The target was a TetR-like C-terminal domain-containing protein from Microbacterium.

Target sequence: MVVEGRHLGEALLEGSLPSPPLPVSEDLAEDLRAWFSAMSSQAEHGASVEVARALIAVTATDAALGLRLNERLAGPIVEQVVSRLQVAQDAGDVKGDVNVAVVADQFIAMSSYAALLGRPLDEARVDAVVDVLMRGISAR

Starting minibinder sequence: DDEDDDEDDDEDERKRFHRAIAIILLPLLKFAKDNGIPTDGVTPEDIEAFADSDDEDDFRKVKNFFGSLAPKFRGNPFIFRIFIIILELL

Predicted starting complex, target first:
Amino acid sequence: MVVEGRHLGEALLEGSLPSPPLPVSEDLAEDLRAWFSAMSSQAEHGASVEVARALIAVTATDAALGLRLNERLAGPIVEQVVSRLQVAQDAGDVKGDVNVAVVADQFIAMSSYAALLGRPLDEARVDAVVDVLMRGISAR
Amino acid sequence: DDEDDDEDDDEDERKRFHRAIAIILLPLLKFAKDNGIPTDGVTPEDIEAFADSDDEDDFRKVKNFFGSLAPKFRGNPFIFRIFIIILELL
């Protein structure tokens, strides 16, 4: 009857988070950098640029499959970034008129583009991405 | 006729879906081989046959193999998650 086994999928993924938790401190820029550093360390264990690139190619080949994969793989990741940005906005550290969902999309899109181009996400590149993002959204 | 068009459309959608799955299965097979994970005789040709075949046995072989690989990737949460999601779709 229910073809999409939401409860089954959740049970199978229980011990396998898509990303480390995003820290919540007083320093948004540092939280984002620490999160990316943790993600980069985790990805080092086998997720290759080629697998990430293949996931992007699936989306181009079958839009419906790509949407479902994006919702299940990237959705929880995007939600963490949105939540962290919302906390910062509520605290007055991010401009009140900023659309935090759009910013989260931009932050994640840099990783996807790097994977598409086969470029590593080293610490310097992450620092530069976070720096550009903070210059755009930090309250003055 | 609508029936003929419907059959062609369904077959085309199924083949497109299988080709999309094959796109991700091929680098995962290569990753398994590069890391010494047993592939139980599954070859890139088997995955390509899955993408192009009308034969249920070709589909079942690749699906069963994909399911057997998933637990071997529990140490890589990103890849493990990909396997589980694709198994739900197949």

All structures and binding effects described here came from computation rather than measurement.

The first mutant swapped A to P at position 20, in binder helix 1, where alanine had rested against target T61. Predicted binding was essentially unchanged, and the starting design remained the running best. Proline touched target V58 and L65 instead, while binder I21 lost L65, so gains and losses may have cancelled.

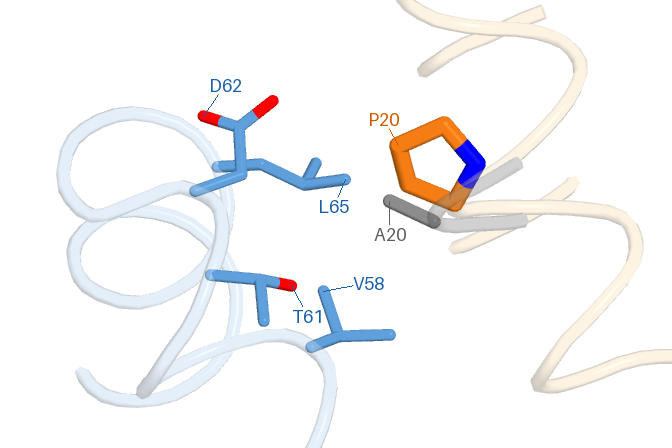
A to P at position 20 beside target V58, T61, D62 and L65, with the old side chain gray, the new one orange and target residues blue. The close-ups each come from a single predicted structure, whose polar contacts are dashed; some don't hold up in repeat predictions, and the text doesn't count them.

The same alanine against target T61 was next swapped A to Q at position 20. Computed binding went up, and this mutant became the running best. Glutamine hydrogen-bonded to T61 and lay against target V58, D62 and L65. Its reach and polar tip probably supplied what alanine and proline could not.

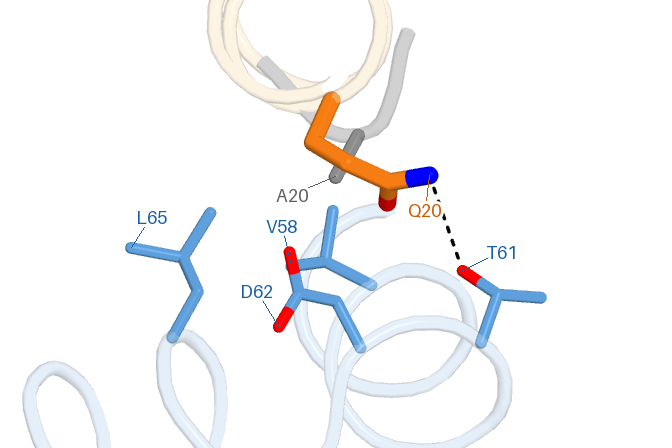
A to Q at position 20, with target V58, T61, D62 and L65.

Three swaps came together: I to R at position 23 and, in helix 4, F to A at position 83 and I to V at position 85. Binder I23 had touched target A54 and V58, F83 had no consistent partner, and I85 had met target R72 and L73. Predicted binding improved, and all three were carried forward. Arginine contacted target A57 and hydrogen-bonded to T61, valine kept the same partners, and A83 stayed off the interface. The new hydrogen bond may have helped, but no swap was tested alone.

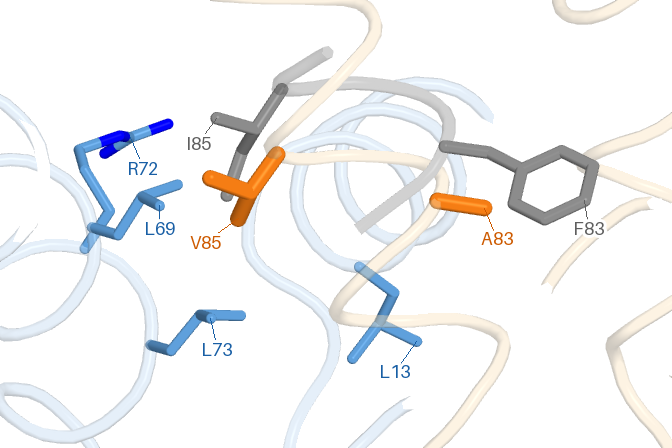
I to V at position 85 and F to A at position 83, with target L13, L69, R72 and L73.

The next mutant combined F to L at position 17, I to F at position 24 and I to V at position 79. On the target, the old residues had respectively touched L65; A54, L55 and V58; and S48 and V51. A large predicted loss followed. Leucine kept L65 and phenylalanine added target V51 and L69, but valine only grazed target A47, and binder R23 lost its hydrogen bond. The bulky ring may have displaced helix 1, or the shorter valine may have loosened helix 4.

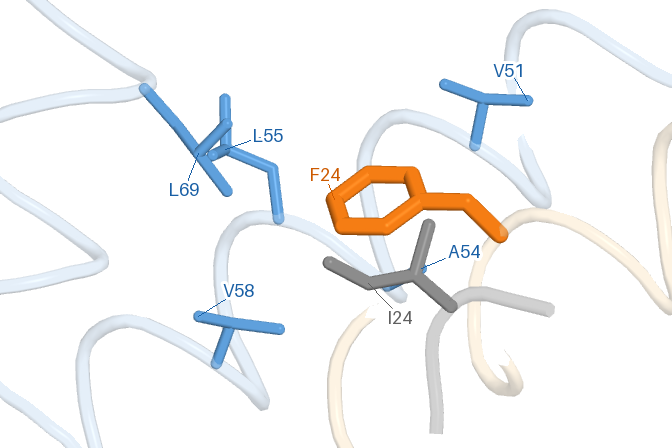
I to F at position 24, with target V51, A54, L55, V58 and L69.

R to I at position 81 replaced a helix 4 arginine that had lain against target L17, P18, L73 and I77 and hydrogen-bonded to the backbone of L17 and L73. Computed binding went down sharply. The binder could not be placed reliably, plausibly because isoleucine has neither the length nor the hydrogen-bond donors of arginine.

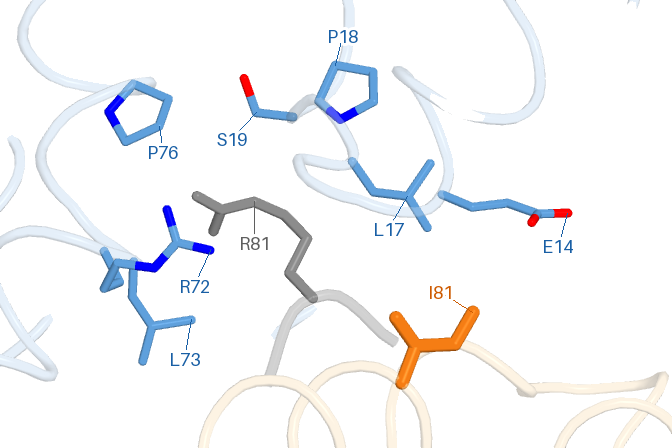
R to I at position 81, overlaid on the earlier design's pose near target L17, P18, R72 and L73.

L to P at position 89 altered the end of helix 4, where leucine had contacted target L69. Predicted binding was greatly reduced, and no dependable complex emerged. Proline probably sacrificed that hydrophobic contact and may have distorted the end of the helix.

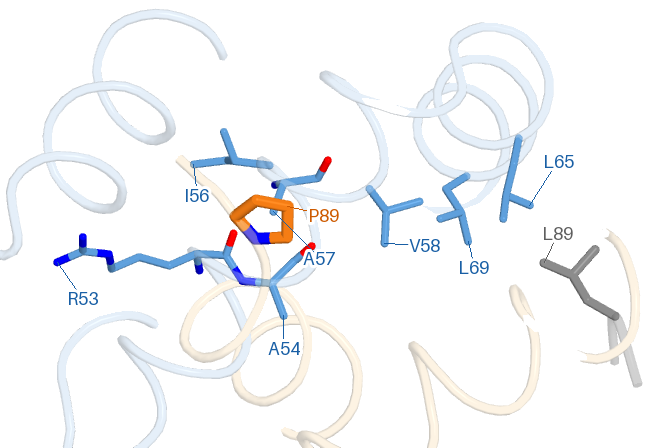
L to P at position 89, overlaid on the earlier design's pose near target V58, L65 and L69.

Another mutant carried K to F at position 30, P to R at position 77 and V to E at position 85. The lysine had touched target E50, the proline target Q42, and the valine target R72 and L73. The result was a large predicted loss, with the binder's placement uncertain. A charge beside hydrophobic L73 could have been costly, although the other swaps may have contributed.

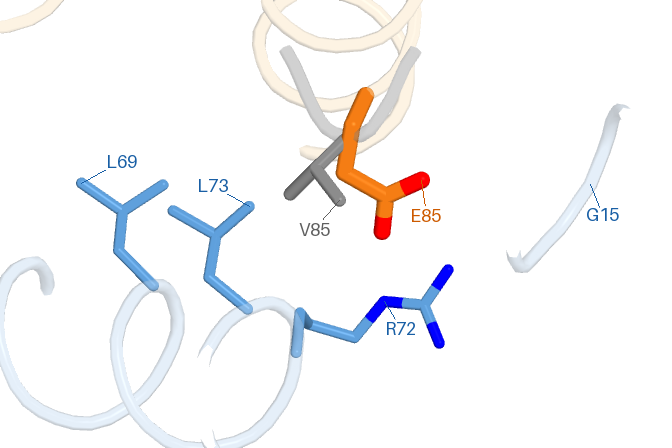
V to E at position 85, overlaid on the earlier design's pose near target L69, R72 and L73.

F to I at position 80 changed a helix 4 residue with no persistent target contact. Computed binding fell steeply. Isoleucine brushed target S16, while binder I24, K30 and F78 lost target A54, E50 and A52, respectively. These scattered losses suggested that the ring had helped to position the helices.

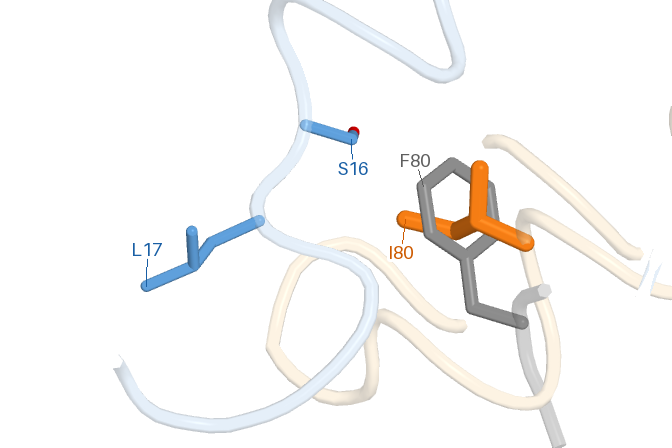
F to I at position 80, with target S16 and L17.

In helix 3, R to H at position 74 replaced an arginine without a regular partner on the target. Predicted binding stayed about level, so the swap was not kept. Histidine also lacked a partner, consistent with a position outside the interface.

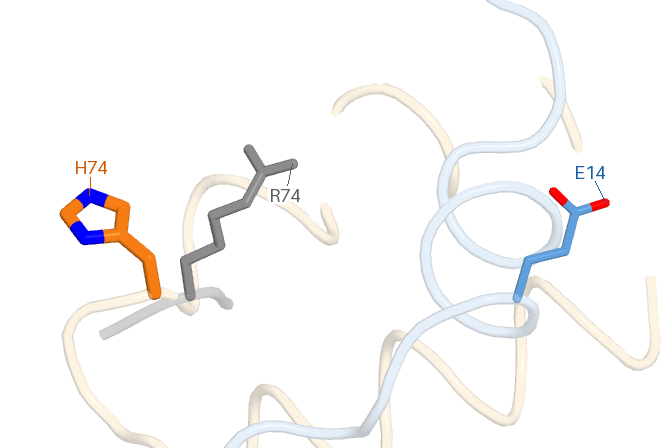
R to H at position 74, with target E14.

E to Y at position 88 exchanged the helix 4 glutamate that had formed a salt bridge with target R72. Computed binding dropped far below that of the running best. No trustworthy arrangement was found, likely because neutral tyrosine could not replace the charge pairing.

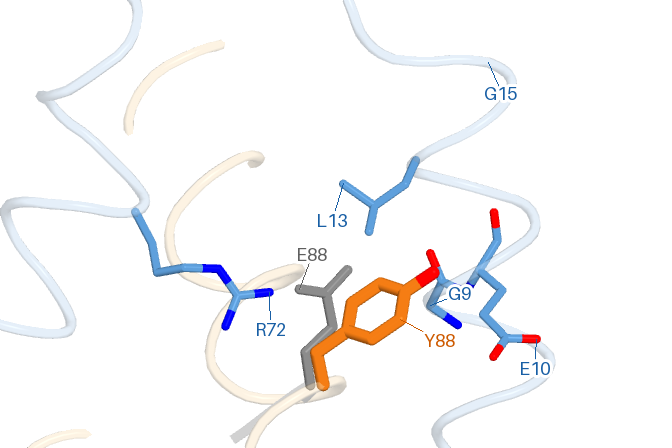
E to Y at position 88, with target G9, E10, L13 and R72.

The following mutant joined Q to A at position 20, K to Q at position 30 and I to L at position 82. Binder Q20 had hydrogen-bonded to target T61 and touched V58, D62 and L65; K30 had met target E50; and I82 had sat against target V51, L55 and L73. Predicted binding was reduced. Alanine retained only V58, the new glutamine had no lasting contact, and leucine lost V51. Undoing the earlier gain at position 20 probably explained part of the decline.

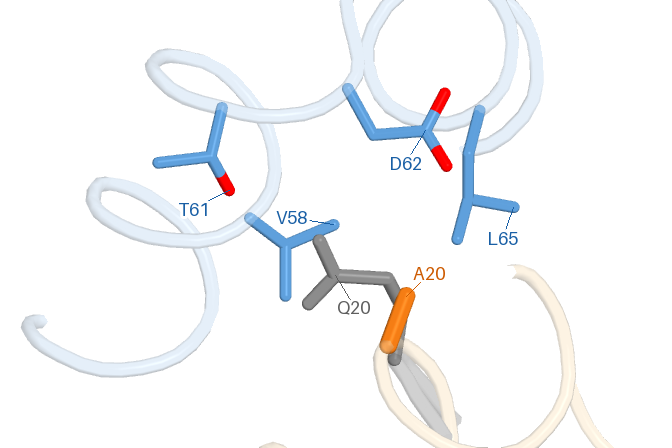
Q to A at position 20, with target V58, T61, D62 and L65.

I to V at position 84 shortened a helix 4 side chain that had leaned on target L17. There was no clear predicted gain or loss, and the running best stood. Valine touched both target L13 and L17, so a smaller hydrophobic residue appeared sufficient.

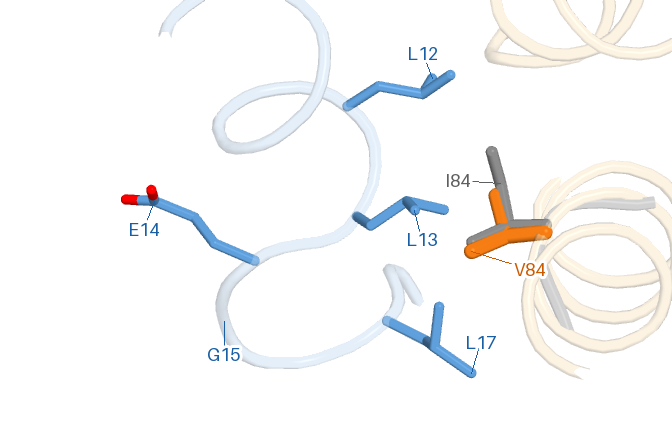
I to V at position 84, with target residues including L13 and L17.

A to L at position 70 enlarged a helix 3 residue that had made no stable contact with the target. This brought a predicted gain, and the mutant became the running best. Leucine made no stable contact either, although binder D34 now reached target A47. The contacts did not readily explain the gain; better packing within the binder was one possibility.

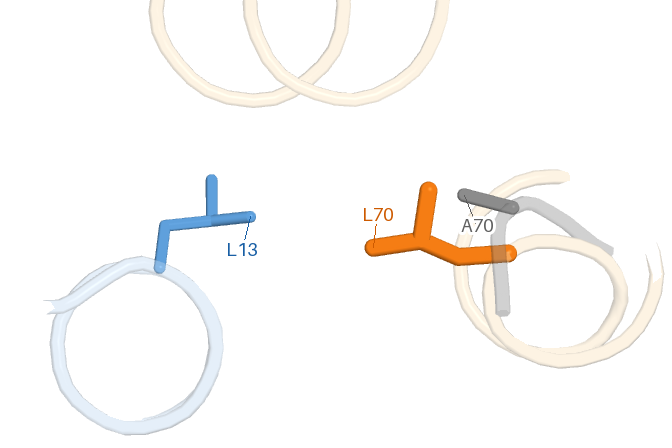
A to L at position 70, with target L13 and the old binder overlaid on the new pose.

I to L at position 21, R to D at position 23 and E to K at position 88 were tried together. Binder I21 had no regular partner, R23 had touched target A57 and hydrogen-bonded to T61, and E88 had touched target L13 and paired with R72. Predicted binding was severely reduced, and no convincing complex resulted. Lysine would probably repel R72 and aspartate might fall short of T61, but these effects were not separated.

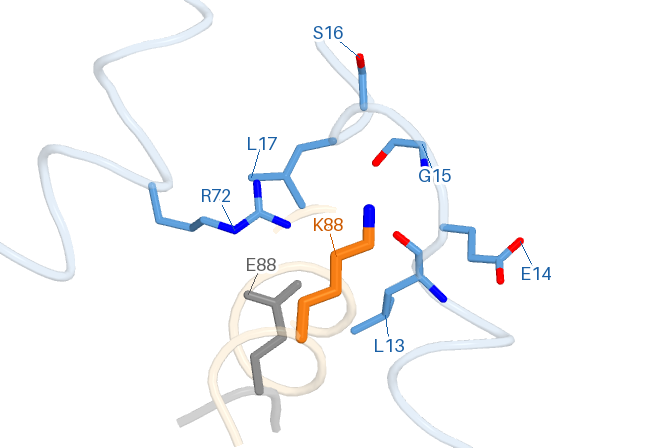
E to K at position 88, overlaid on the earlier design's pose near target L13, L17 and R72.

I to V at position 82 trimmed the helix 4 residue lying against target V51, L55 and L73. Computed binding hardly moved, and isoleucine was retained. Valine gave up L55, but binder F78 picked it up, which may have compensated.

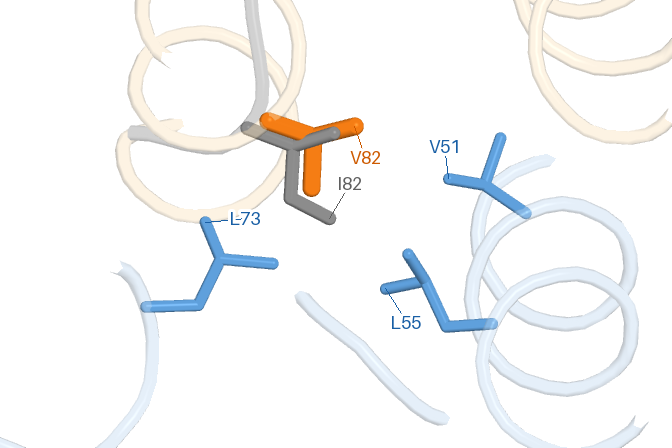
I to V at position 82, with target V51, L55 and L73.

F to L at position 78 replaced a ring, early in helix 4, that had spanned target Q42, A43, S48 and A52. Computed binding went down. Leucine reached only Q42 and A43, binder N76 lost its hydrogen bond to the Q42 backbone, and binder D34 left target A47. The broad aromatic ring seemed to cover this patch better.

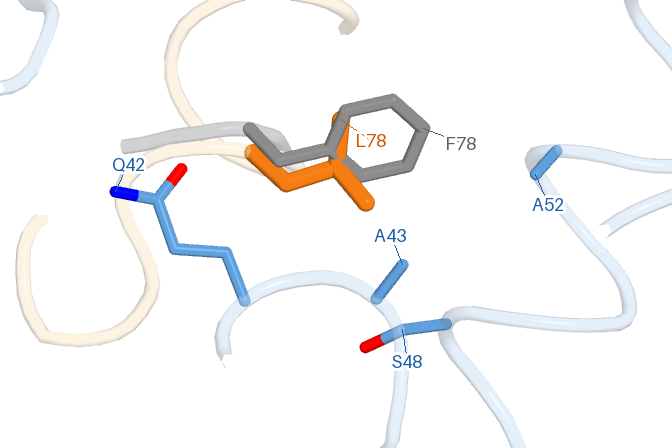
F to L at position 78, with target Q42, A43, S48 and A52.

A further mutant combined F to I at position 31, F to T at position 78 and L to Q at position 89. Binder F31 had touched target A47, F78 the patch just described, and L89 target L69. The predicted loss was large, and the binder had no well-defined placement. Smaller or more polar side chains probably removed too much hydrophobic surface, though no single swap could be blamed.

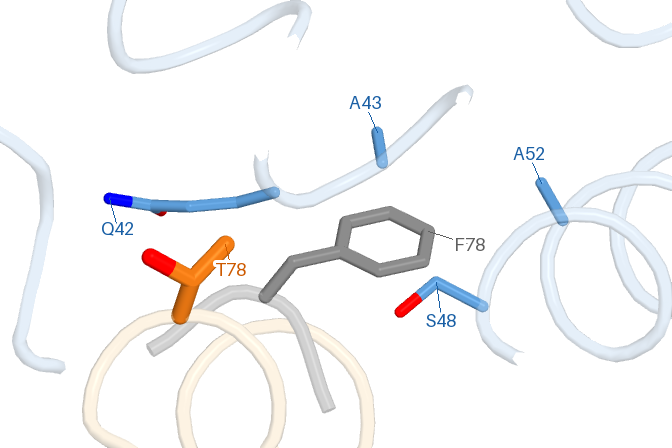
F to T at position 78, overlaid on the earlier design's pose near target Q42, A43, S48 and A52.

The best design overall carried A to Q at position 20, I to R at position 23, A to L at position 70, F to A at position 83 and I to V at position 85. Its predicted binding was greatly improved over the start, and its interface was modelled with confidence.

Final sequence: DDEDDDEDDDEDERKRFHRQIARILLPLLKFAKDNGIPTDGVTPEDIEAFADSDDEDDFRKVKNFFGSLLPKFRGNPFIFRIAIVILELL

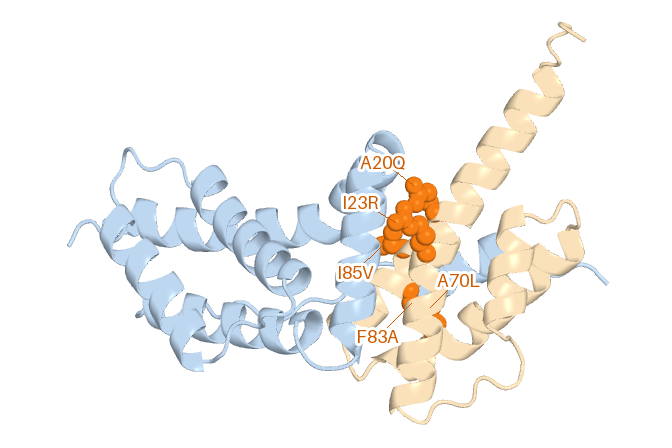
The whole final complex, with the target pale blue, the binder pale orange and side chains that differ from the start as orange spheres.

The predictions favored a binder that laid helices 1 and 4 on the target, with hydrophobic contacts flanked by polar ones. In helix 1, this meant long hydrogen-bonding residues, Q20 and R23, at target T61, and the aliphatic I24 against target A54, L55 and V58. In helix 4, it meant aromatic F78 over target Q42, A43, S48 and A52, long R81 along target L17, P18, L73 and I77, acidic E88 opposite target R72, and hydrophobic L89 on target L69. Isoleucine or valine served at binder positions 82, 84 and 85, and F80 and L70 were preferred despite little or no direct contact.

The predictions disfavored shrinking the rings at binder positions 78 and 80, and placing isoleucine at 81, tyrosine at 88 or proline at 89. Extra bulk at 24, acidic residues at 23 or 85 and lysine at 88 also looked unfavorable, although each was seen only alongside other swaps.